The target is a ubiquitin-like domain-containing protein from Rhizophagus.

Target sequence: MGFDLGSKMSEITEITEITLNCLIVPFGRLHGLLLDRVTPRVTVRRSQTVSALEVAIQRELVAPYNTVRLSFYKTPDMTPMQPQDLISKFFDEEPRDDYCHIIVHPLSE

Starting nanobody, numbered sequentially along its chain: QVQLVESGGGLVQPGGSLRLSCAASGFLFSILSVNWYRQVPGQGLEWVTSIFIGNFKYYADSVKGRFTVSRDNPKSTVSLQMNSLKPEDTGVYYCMATAIESPEIRHWGQGTQVTVSS

A model of the two together, with the target as the first chain:
Amino acid sequence: MGFDLGSKMSEITEITEITLNCLIVPFGRLHGLLLDRVTPRVTVRRSQTVSALEVAIQRELVAPYNTVRLSFYKTPDMTPMQPQDLISKFFDEEPRDDYCHIIVHPLSE
Amino acid sequence: QVQLVESGGGLVQPGGSLRLSCAASGFLFSILSVNWYRQVPGQGLEWVTSIFIGNFKYYADSVKGRFTVSRDNPKSTVSLQMNSLKPEDTGVYYCMATAIESPEIRHWGQGTQVTVSS
Repeated sequence: MGFDLGSKMSEITEITEITLNCLIVPFGRLHGLLLDRVTPRVTVRRSQTVSALEVAIQRELVAPYNTVRLSFYKTPDMTPMQPQDLISKFFDEEPRDDYCHIIVHPLSE
Repeated sequence: QVQLVESGGGLVQPGGSLRLSCAASGFLFSILSVNWYRQVPGQGLEWVTSIFIGNFKYYADSVKGRFTVSRDNPKSTVSLQMNSLKPEDTGVYYCMATAIESPEIRHWGQGTQVTVSS
């Protein structure tokens, strides 16, 4: 049984976007968010940083919540995702679409 | 089958204490959050406290300093210690949990009655 490496290498430019399921913790500066708005699905490019993810989440929120600074944790081990990290560091391929991938926490300061 | 069972409710005088438990079973994947709500007669559900994966804990202003939520991960149990109880704390207390898989599905217990009578 052989591997088909040739097929994989010819697909180098294929997948650039991923869709991530997030859970927004509706507390602190996010207190008052509606329960149906705490589980957004966002599509970002793997080559973007976690800072781009913050912007994408904020766009899903209405004022005044759309200016709240956010921190991000990869589930289930709650690995912190720093603003300068590439998204591809945490998600090398499209994750399962029925999982919560990221916890979004309001930045306390 | 996923199950949440609350226990520990009862009748207590103002200033007293109660400890509620929420026992979870049947979850195949990590529990993302466990949340306590209370139903006061004539009003909707009021959020009380939450504990999230990673041990983040949050409290409603009305209970902050009096209530403490804690998690015993080996036992799949979340406890709510309620101190300095007031008549306003009277209601049916429900736990609600979400799992990392299909997190939009909310799993509710059947509730436990807390009565603080003056």

All structures and binding effects here are computed, not measured, and may be mistaken.

## Step 1

Problem: In the binder's CDR3, T98 has no steady contact. I100 touches target T75, P76, Y99 and C100, while E101 forms a salt bridge with target R96, touches Y99 and lies near D98. What do T98->I, I100->L and E101->Y do together?

Solution: Computed binding goes up, and this design becomes the template, the best so far and the basis for further substitutions. I98 meets target L23, and Y101 rests against target D98 and Y99. L100 retains target Y99 and a backbone hydrogen bond to C100. Elsewhere, the binder gains target L35 but loses contacts with F27. Added hydrophobic contact and less repulsion from target D98 may outweigh the lost salt bridge.

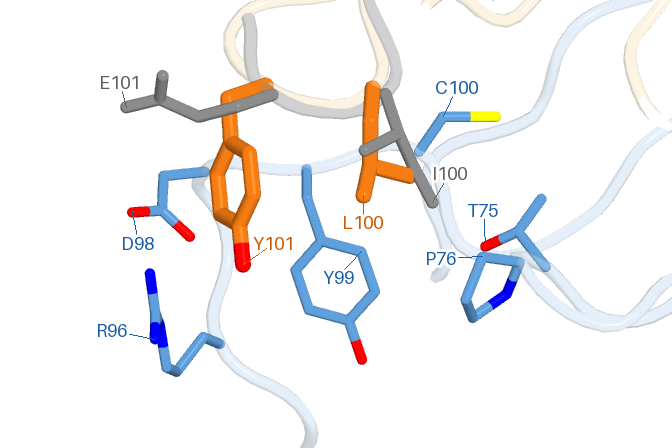
I100->L and E101->Y, with old side chains gray, new ones orange, and target residues including R96, D98, Y99 and C100 blue. Here and below, any dashes link polar atoms that lie close in one sampled model; only those that persist from model to model count as bonds in the text.

## Step 2

Problem: Binder Y101 lies against target D98 and Y99, and binder P103 against target Y99 and C100. How do Y101->D and P103->I fare?

Solution: The pair is predicted to be very damaging, so the template stays. The model cannot place the variant reliably. Aspartate may be repelled by target D98, and losing proline may loosen the loop.

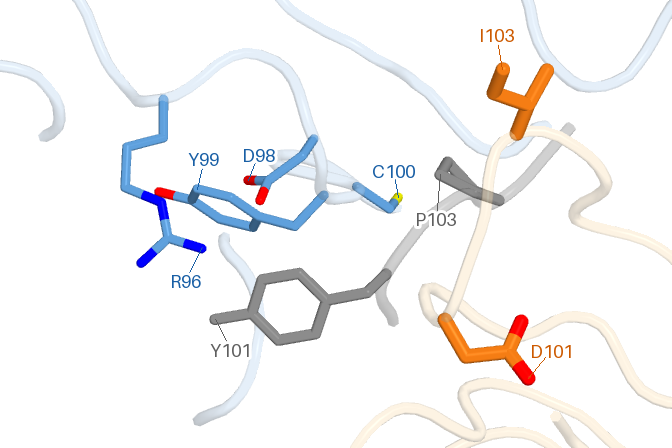
Y101->D and P103->I, overlaid on the template's pose, near target R96, D98, Y99 and C100.

## Step 3

Problem: F52 in CDR2 touches target L23 and V25, and S102 in CDR3 shares a backbone hydrogen bond with target D98. What follows from F52->I and S102->N?

Solution: The result is a better predicted binder and the new template. I52 keeps target V25, N102 keeps the backbone bond, and framework W47 gains target P26 and F27. A smaller residue at binder position 52 may let the surfaces settle together, though neither substitution is tested alone.

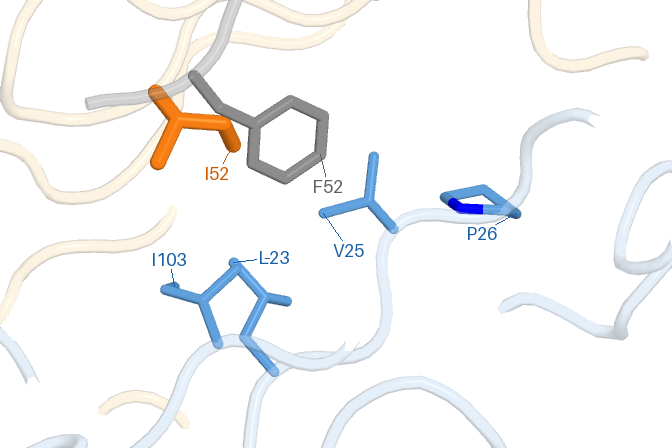
F52->I beside target L23, V25, P26 and I103.

## Step 4

Problem: Y59 in CDR2 only grazes target F27, whereas binder L100 contacts target Y99 and bonds to the C100 backbone. What is the effect of Y59->W with L100->G?

Solution: Computed binding goes down, and neither is kept. W59 remains peripheral, while G100 loses the backbone bond and only skims target D98 and Y99. The bond to target D98 shifts from binder N102 to Y101, suggesting that flexible glycine lets the loop slip.

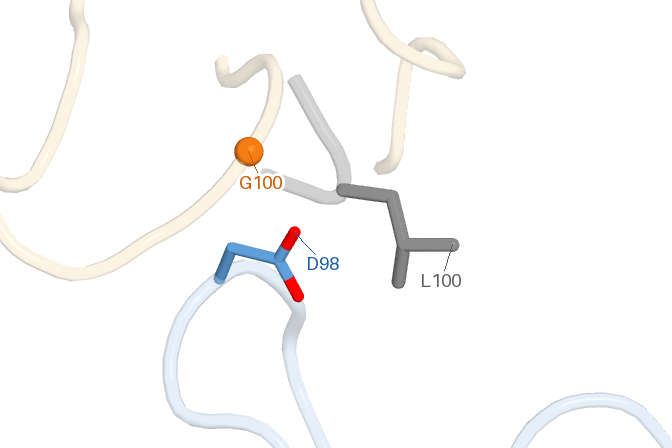
L100->G near target D98, with the template overlaid on the new pose.

## Step 5

Problem: Y58 in CDR2 contacts target V25, F27 and H105, and hydrogen-bonds to that histidine. What happens with Y58->G?

Solution: By the model, the variant is more likely to bind, and it becomes the template. G58 hardly reaches target F27, but binder S50 and I52 now lie against that ring, and binder W47 adds target H31. The tyrosine, despite its own contacts, probably kept its neighbors from fitting closely.

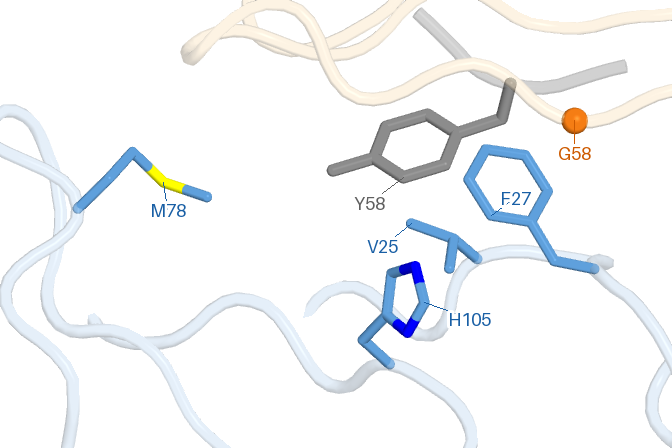
Y58->G beside target V25, F27, M78 and H105.

## Step 6

Problem: L32 in CDR1 sits against target L23, C100 and I103, and binder I98 now just brushes target L23 and V38. How does the design respond to L32->F and I98->V?

Solution: It is a far poorer predicted binder, and the template stands. No dependable complex emerges. A rigid ring may crowd the space that leucine fills, although the shorter valine could also contribute.

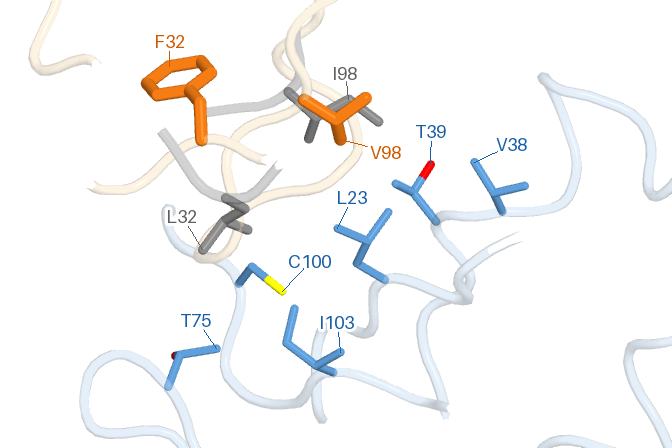
L32->F and I98->V, overlaid on the template's pose, near target L23, V38, C100 and I103.

## Step 7

Problem: Binder L32 occupies the hydrophobic patch of target L23, C100 and I103, and binder N102 bonds to the target D98 backbone. What comes of L32->Y and N102->S?

Solution: Computed binding falls steeply, so both are dropped. The binder's placement is uncertain. Serine made the same backbone bond in earlier designs, which makes the bulky tyrosine the likelier cause.

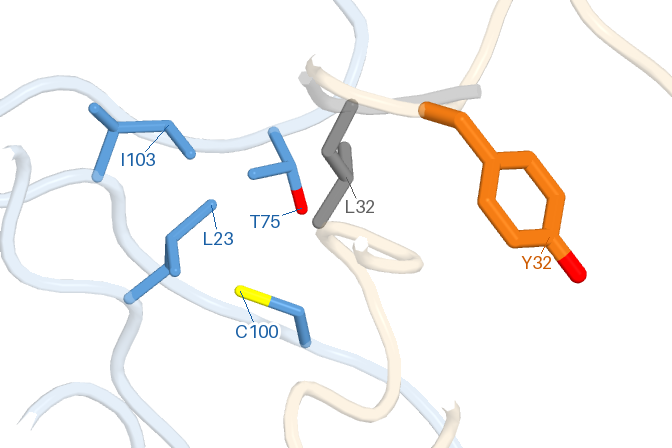
L32->Y, overlaid on the template's pose, among target L23, T75, C100 and I103.

## Step 8

Problem: F56 in CDR2 nestles against target Y73, M78 and H105, while binder L100 meets target Y99 and C100. Do F56->Y and L100->F help or hurt?

Solution: They are predicted to be highly damaging and are set aside. With no trustworthy structure, contacts cannot tell us whether the added hydroxyl, the larger CDR3 side chain or both are responsible.

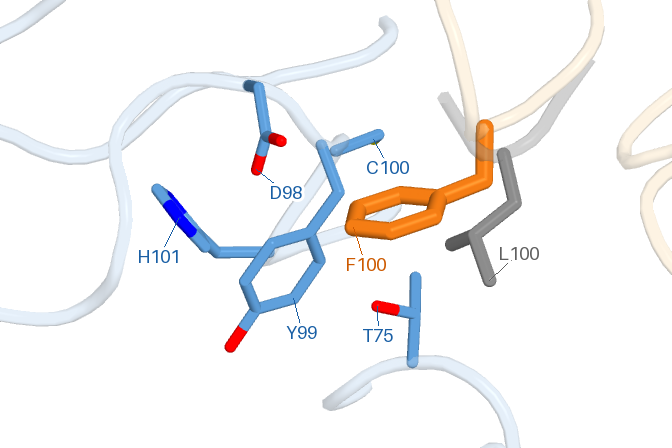
L100->F, overlaid on the template's pose, near target T75, D98, Y99 and C100.

## Step 9

Problem: Binder L32 touches target L23, C100 and I103. In CDR2, S50 touches target F27 and I53 touches target M78. What do L32->Q, S50->N and I53->F bring?

Solution: The model finds this variant much less likely to bind, leaving the template unchanged. It yields no clear arrangement. Polar amides may suit these hydrophobic contacts poorly, and phenylalanine may need too much room.

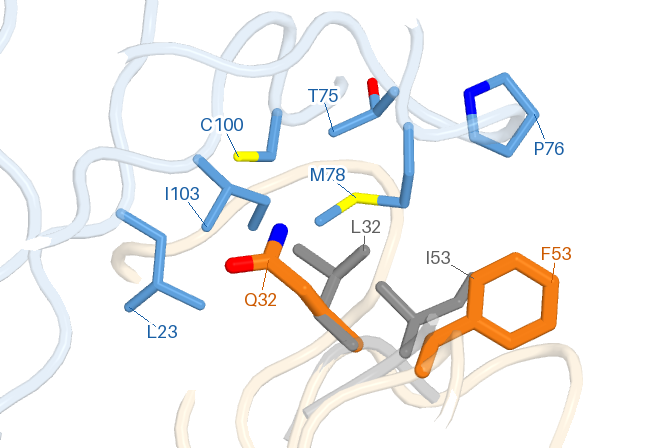
L32->Q and I53->F, overlaid on the template's pose, near target L23, M78, C100 and I103.

## Step 10

Problem: Binder L32 rests on the patch around target L23, I53 meets target M78, and G58 skims target F27. How about L32->F, I53->L and G58->S?

Solution: Computed binding drops sharply, and none is carried forward. The complex is left unresolved. Phenylalanine at binder position 32 is shared with step 6, so crowding there is plausible, though not isolated.

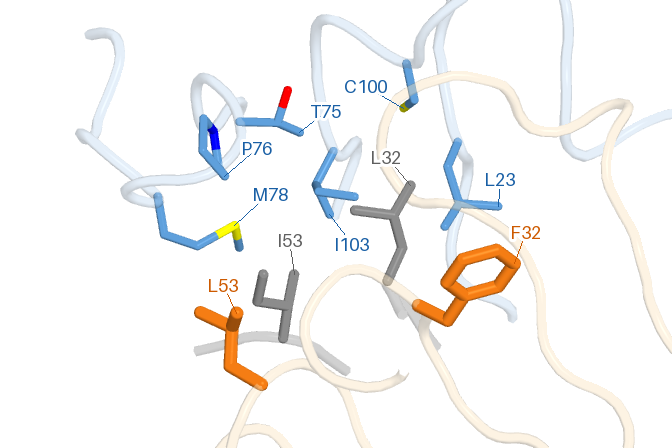
L32->F and I53->L, overlaid on the template's pose, near target L23, M78, C100 and I103.

## Step 11

Problem: Binder F56 contacts target Y73, M78 and H105, while binder Y101 and P103 together cover target D98 through C100. What results from F56->L, Y101->I and P103->T?

Solution: A much poorer predicted binder results, and the template holds. The model settles on no reliable orientation. Removing two aromatic rings and a proline may weaken the CDR2 and CDR3 contacts at once.

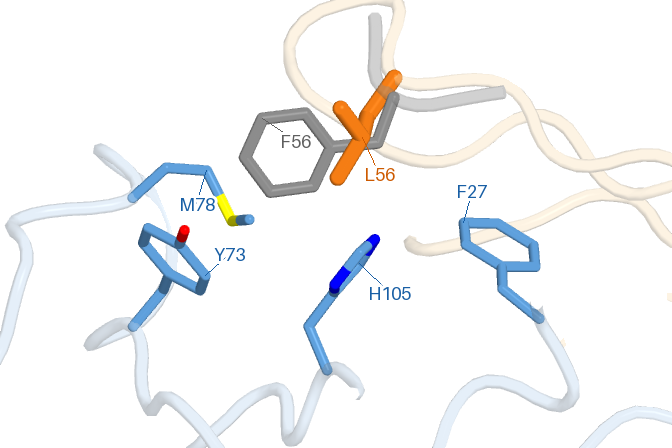
F56->L beside target F27, Y73, M78 and H105.

## Step 12

Problem: Binder I53 and F56 share target M78, with F56 also reaching target Y73 and H105. Binder P103 touches target Y99 and C100. Where do I53->V, F56->L and P103->D lead?

Solution: The combination is predicted to be severely damaging and is discarded. Its contacts are uncertain. Smaller side chains may cover target M78 less well, and aspartate brings negative charge toward target D98.

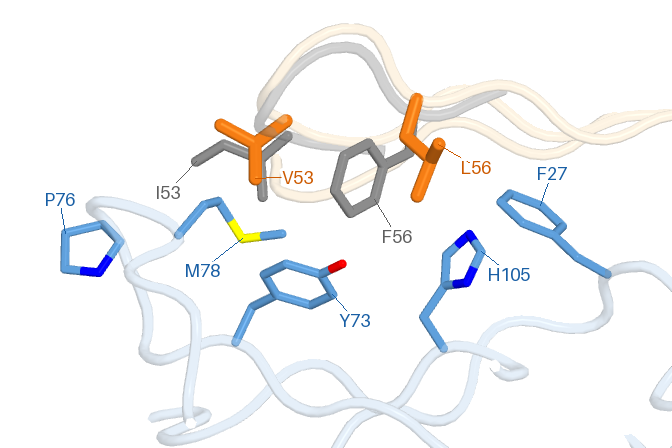
I53->V and F56->L, overlaid on the template's pose, near target Y73, P76, M78 and H105.

## Step 13

Problem: Binder L32 lies among target L23, C100 and I103, and binder G58 is at the edge of target F27. What should we expect from L32->Y and G58->R?

Solution: Binding becomes far less likely, by the model, so the template remains. No convincing complex forms. Both substitutions add bulk, perhaps obstructing the close approach that leucine and glycine allow.

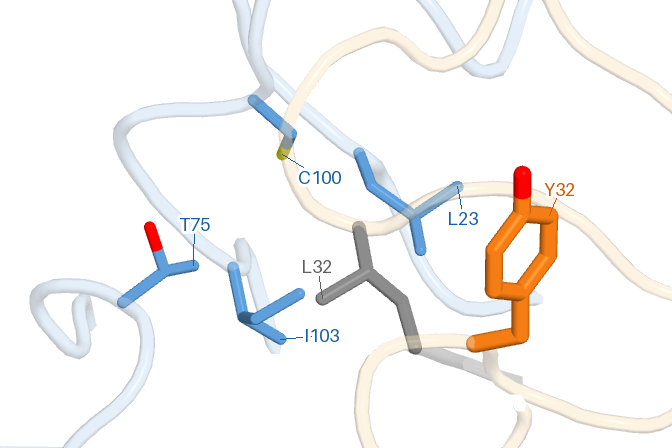
L32->Y, overlaid on the template's pose, beside target L23, T75, C100 and I103.

## Step 14

Problem: The ring of binder P103 leans on target Y99 and C100. What does P103->F do alone?

Solution: Computed binding goes down greatly, and proline is retained. The variant cannot be positioned with confidence. This single substitution suggests that hydrophobicity is not enough here: proline's compact shape or its restraint of the backbone probably matters.

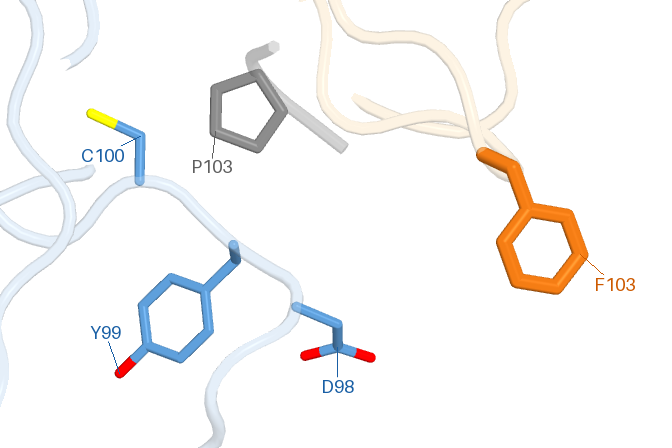
P103->F, overlaid on the template's pose, beside target D98, Y99 and C100.

## Step 15

Problem: Binder K57 and E104 lightly brush target F27 and T39, respectively, and binder N102 bonds to the target D98 backbone. How do K57->E, N102->E and E104->L turn out?

Solution: They are predicted to be tolerated, with binding about level, and the template is not replaced. E57 and L104 stay marginal, and E102 keeps the backbone bond. These side chains probably contribute little to the interface, even when their charges change.

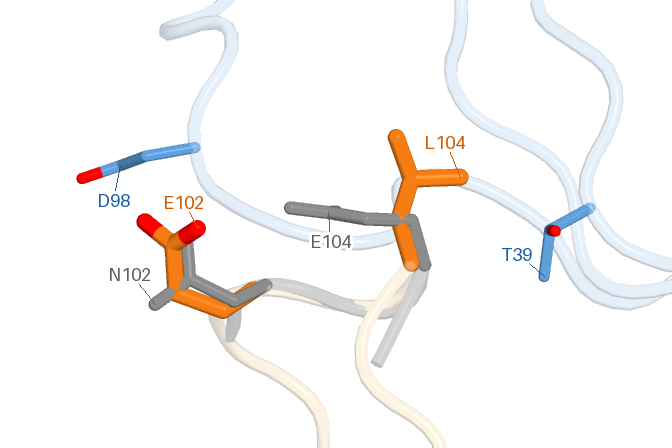
N102->E and E104->L near target T39 and D98.

## Step 16

Problem: Binder G54 grazes target M78, and L100 meets target Y99 and C100. R106 in CDR3 hydrogen-bonds to target T39 and the L35 backbone. What happens with G54->D, L100->D and R106->E?

Solution: This is a far poorer predicted binder and is not adopted. Its position on the target is unclear. Glutamate cannot donate arginine's hydrogen bonds, and the new acids may be repelled by target D36 and D98.

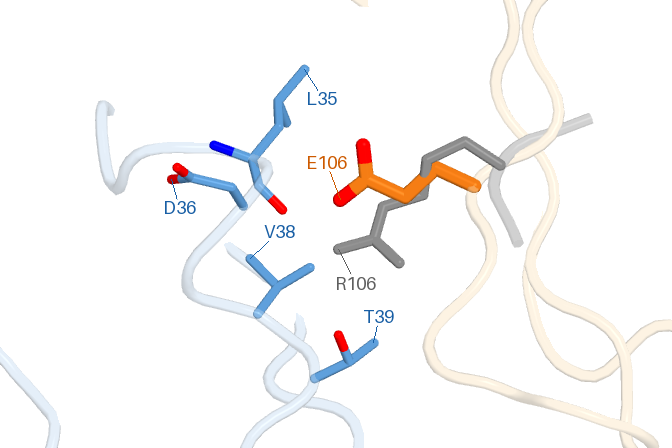
R106->E beside target L35, D36, V38 and T39.

## Step 17

Problem: Binder F56 touches target Y73, M78 and H105, G58 skims target F27, and N102 bonds to the target D98 backbone. What is the outcome of F56->I, G58->S and N102->W?

Solution: Computed binding declines heavily, and the template is kept. There is no reliable structure to inspect. Losing the ring at binder position 56 may matter, as may the added bulk at either other site.

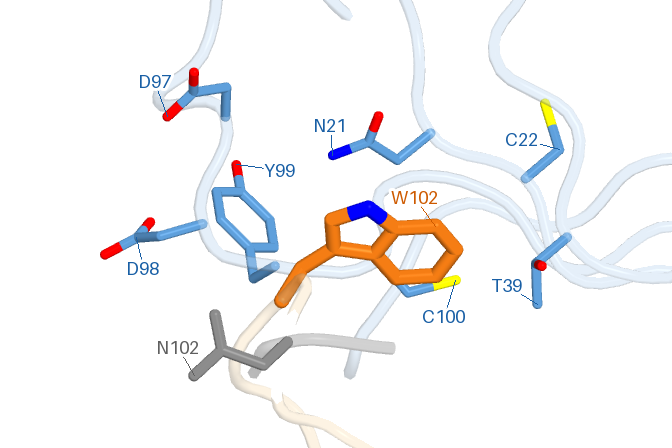
N102->W near target N21, C22, T39 and D98.

## Step 18

Problem: Binder G58 scarcely meets target F27, while binder P103 rests on target Y99 and C100. How do G58->D and P103->R fare?

Solution: The pair is predicted to be strongly damaging and is not kept. D58 gains contact with target F27 and a hydrogen bond to the G28 backbone, but binder R103 finds no steady partner. Losing proline probably outweighs those gains, in keeping with step 14.

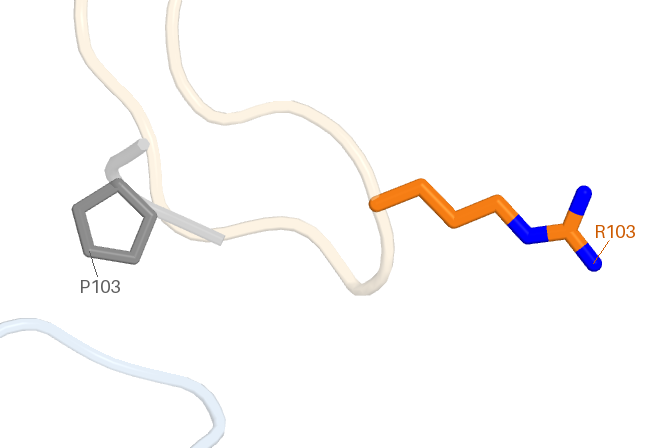
P103->R, with the template overlaid on the new pose and no target residue close enough to draw.

## What the predictions favor

The best design is the template from step 5, a far better predicted binder than the start, with a confidently modelled interface. It carries F52->I, Y58->G, T98->I, I100->L, E101->Y and S102->N.

Final sequence: QVQLVESGGGLVQPGGSLRLSCAASGFLFSILSVNWYRQVPGQGLEWVTSIIIGNFKGYADSVKGRFTVSRDNPKSTVSLQMNSLKPEDTGVYYCMAIALYNPEIRHWGQGTQVTVSS

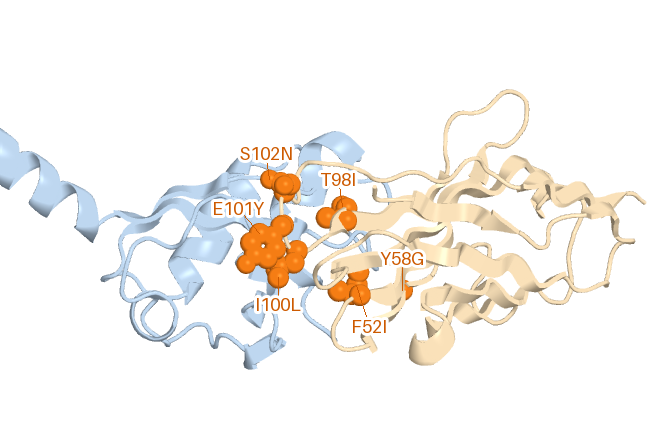
The final complex, with the target pale blue, the binder pale orange and side chains that differ from the start as orange spheres.

The predictions favor a close, largely hydrophobic fit. Binder L32 suits target L23, C100 and I103, while binder I53 and F56 cover the region around target M78. Binder W47, S50 and I52 gather around target F27, helped by glycine at binder position 58, the only gain traced to a single substitution.

In CDR3, they favor leucine at 100, tyrosine at 101 and proline at 103 against target D98 through C100, with backbone hydrogen bonds from binder positions 100 and 102. The latter bond survives with serine, asparagine or glutamate. Binder R106 donates hydrogen bonds to target L35 and T39, and the framework aromatics Y37 and W108 also contact target L35.

The predictions argue against replacing binder P103, most directly with phenylalanine. They also disfavor aromatic or polar residues at binder position 32, replacing F56, and acids at 100, 101 or 106, although those warnings come from combined substitutions.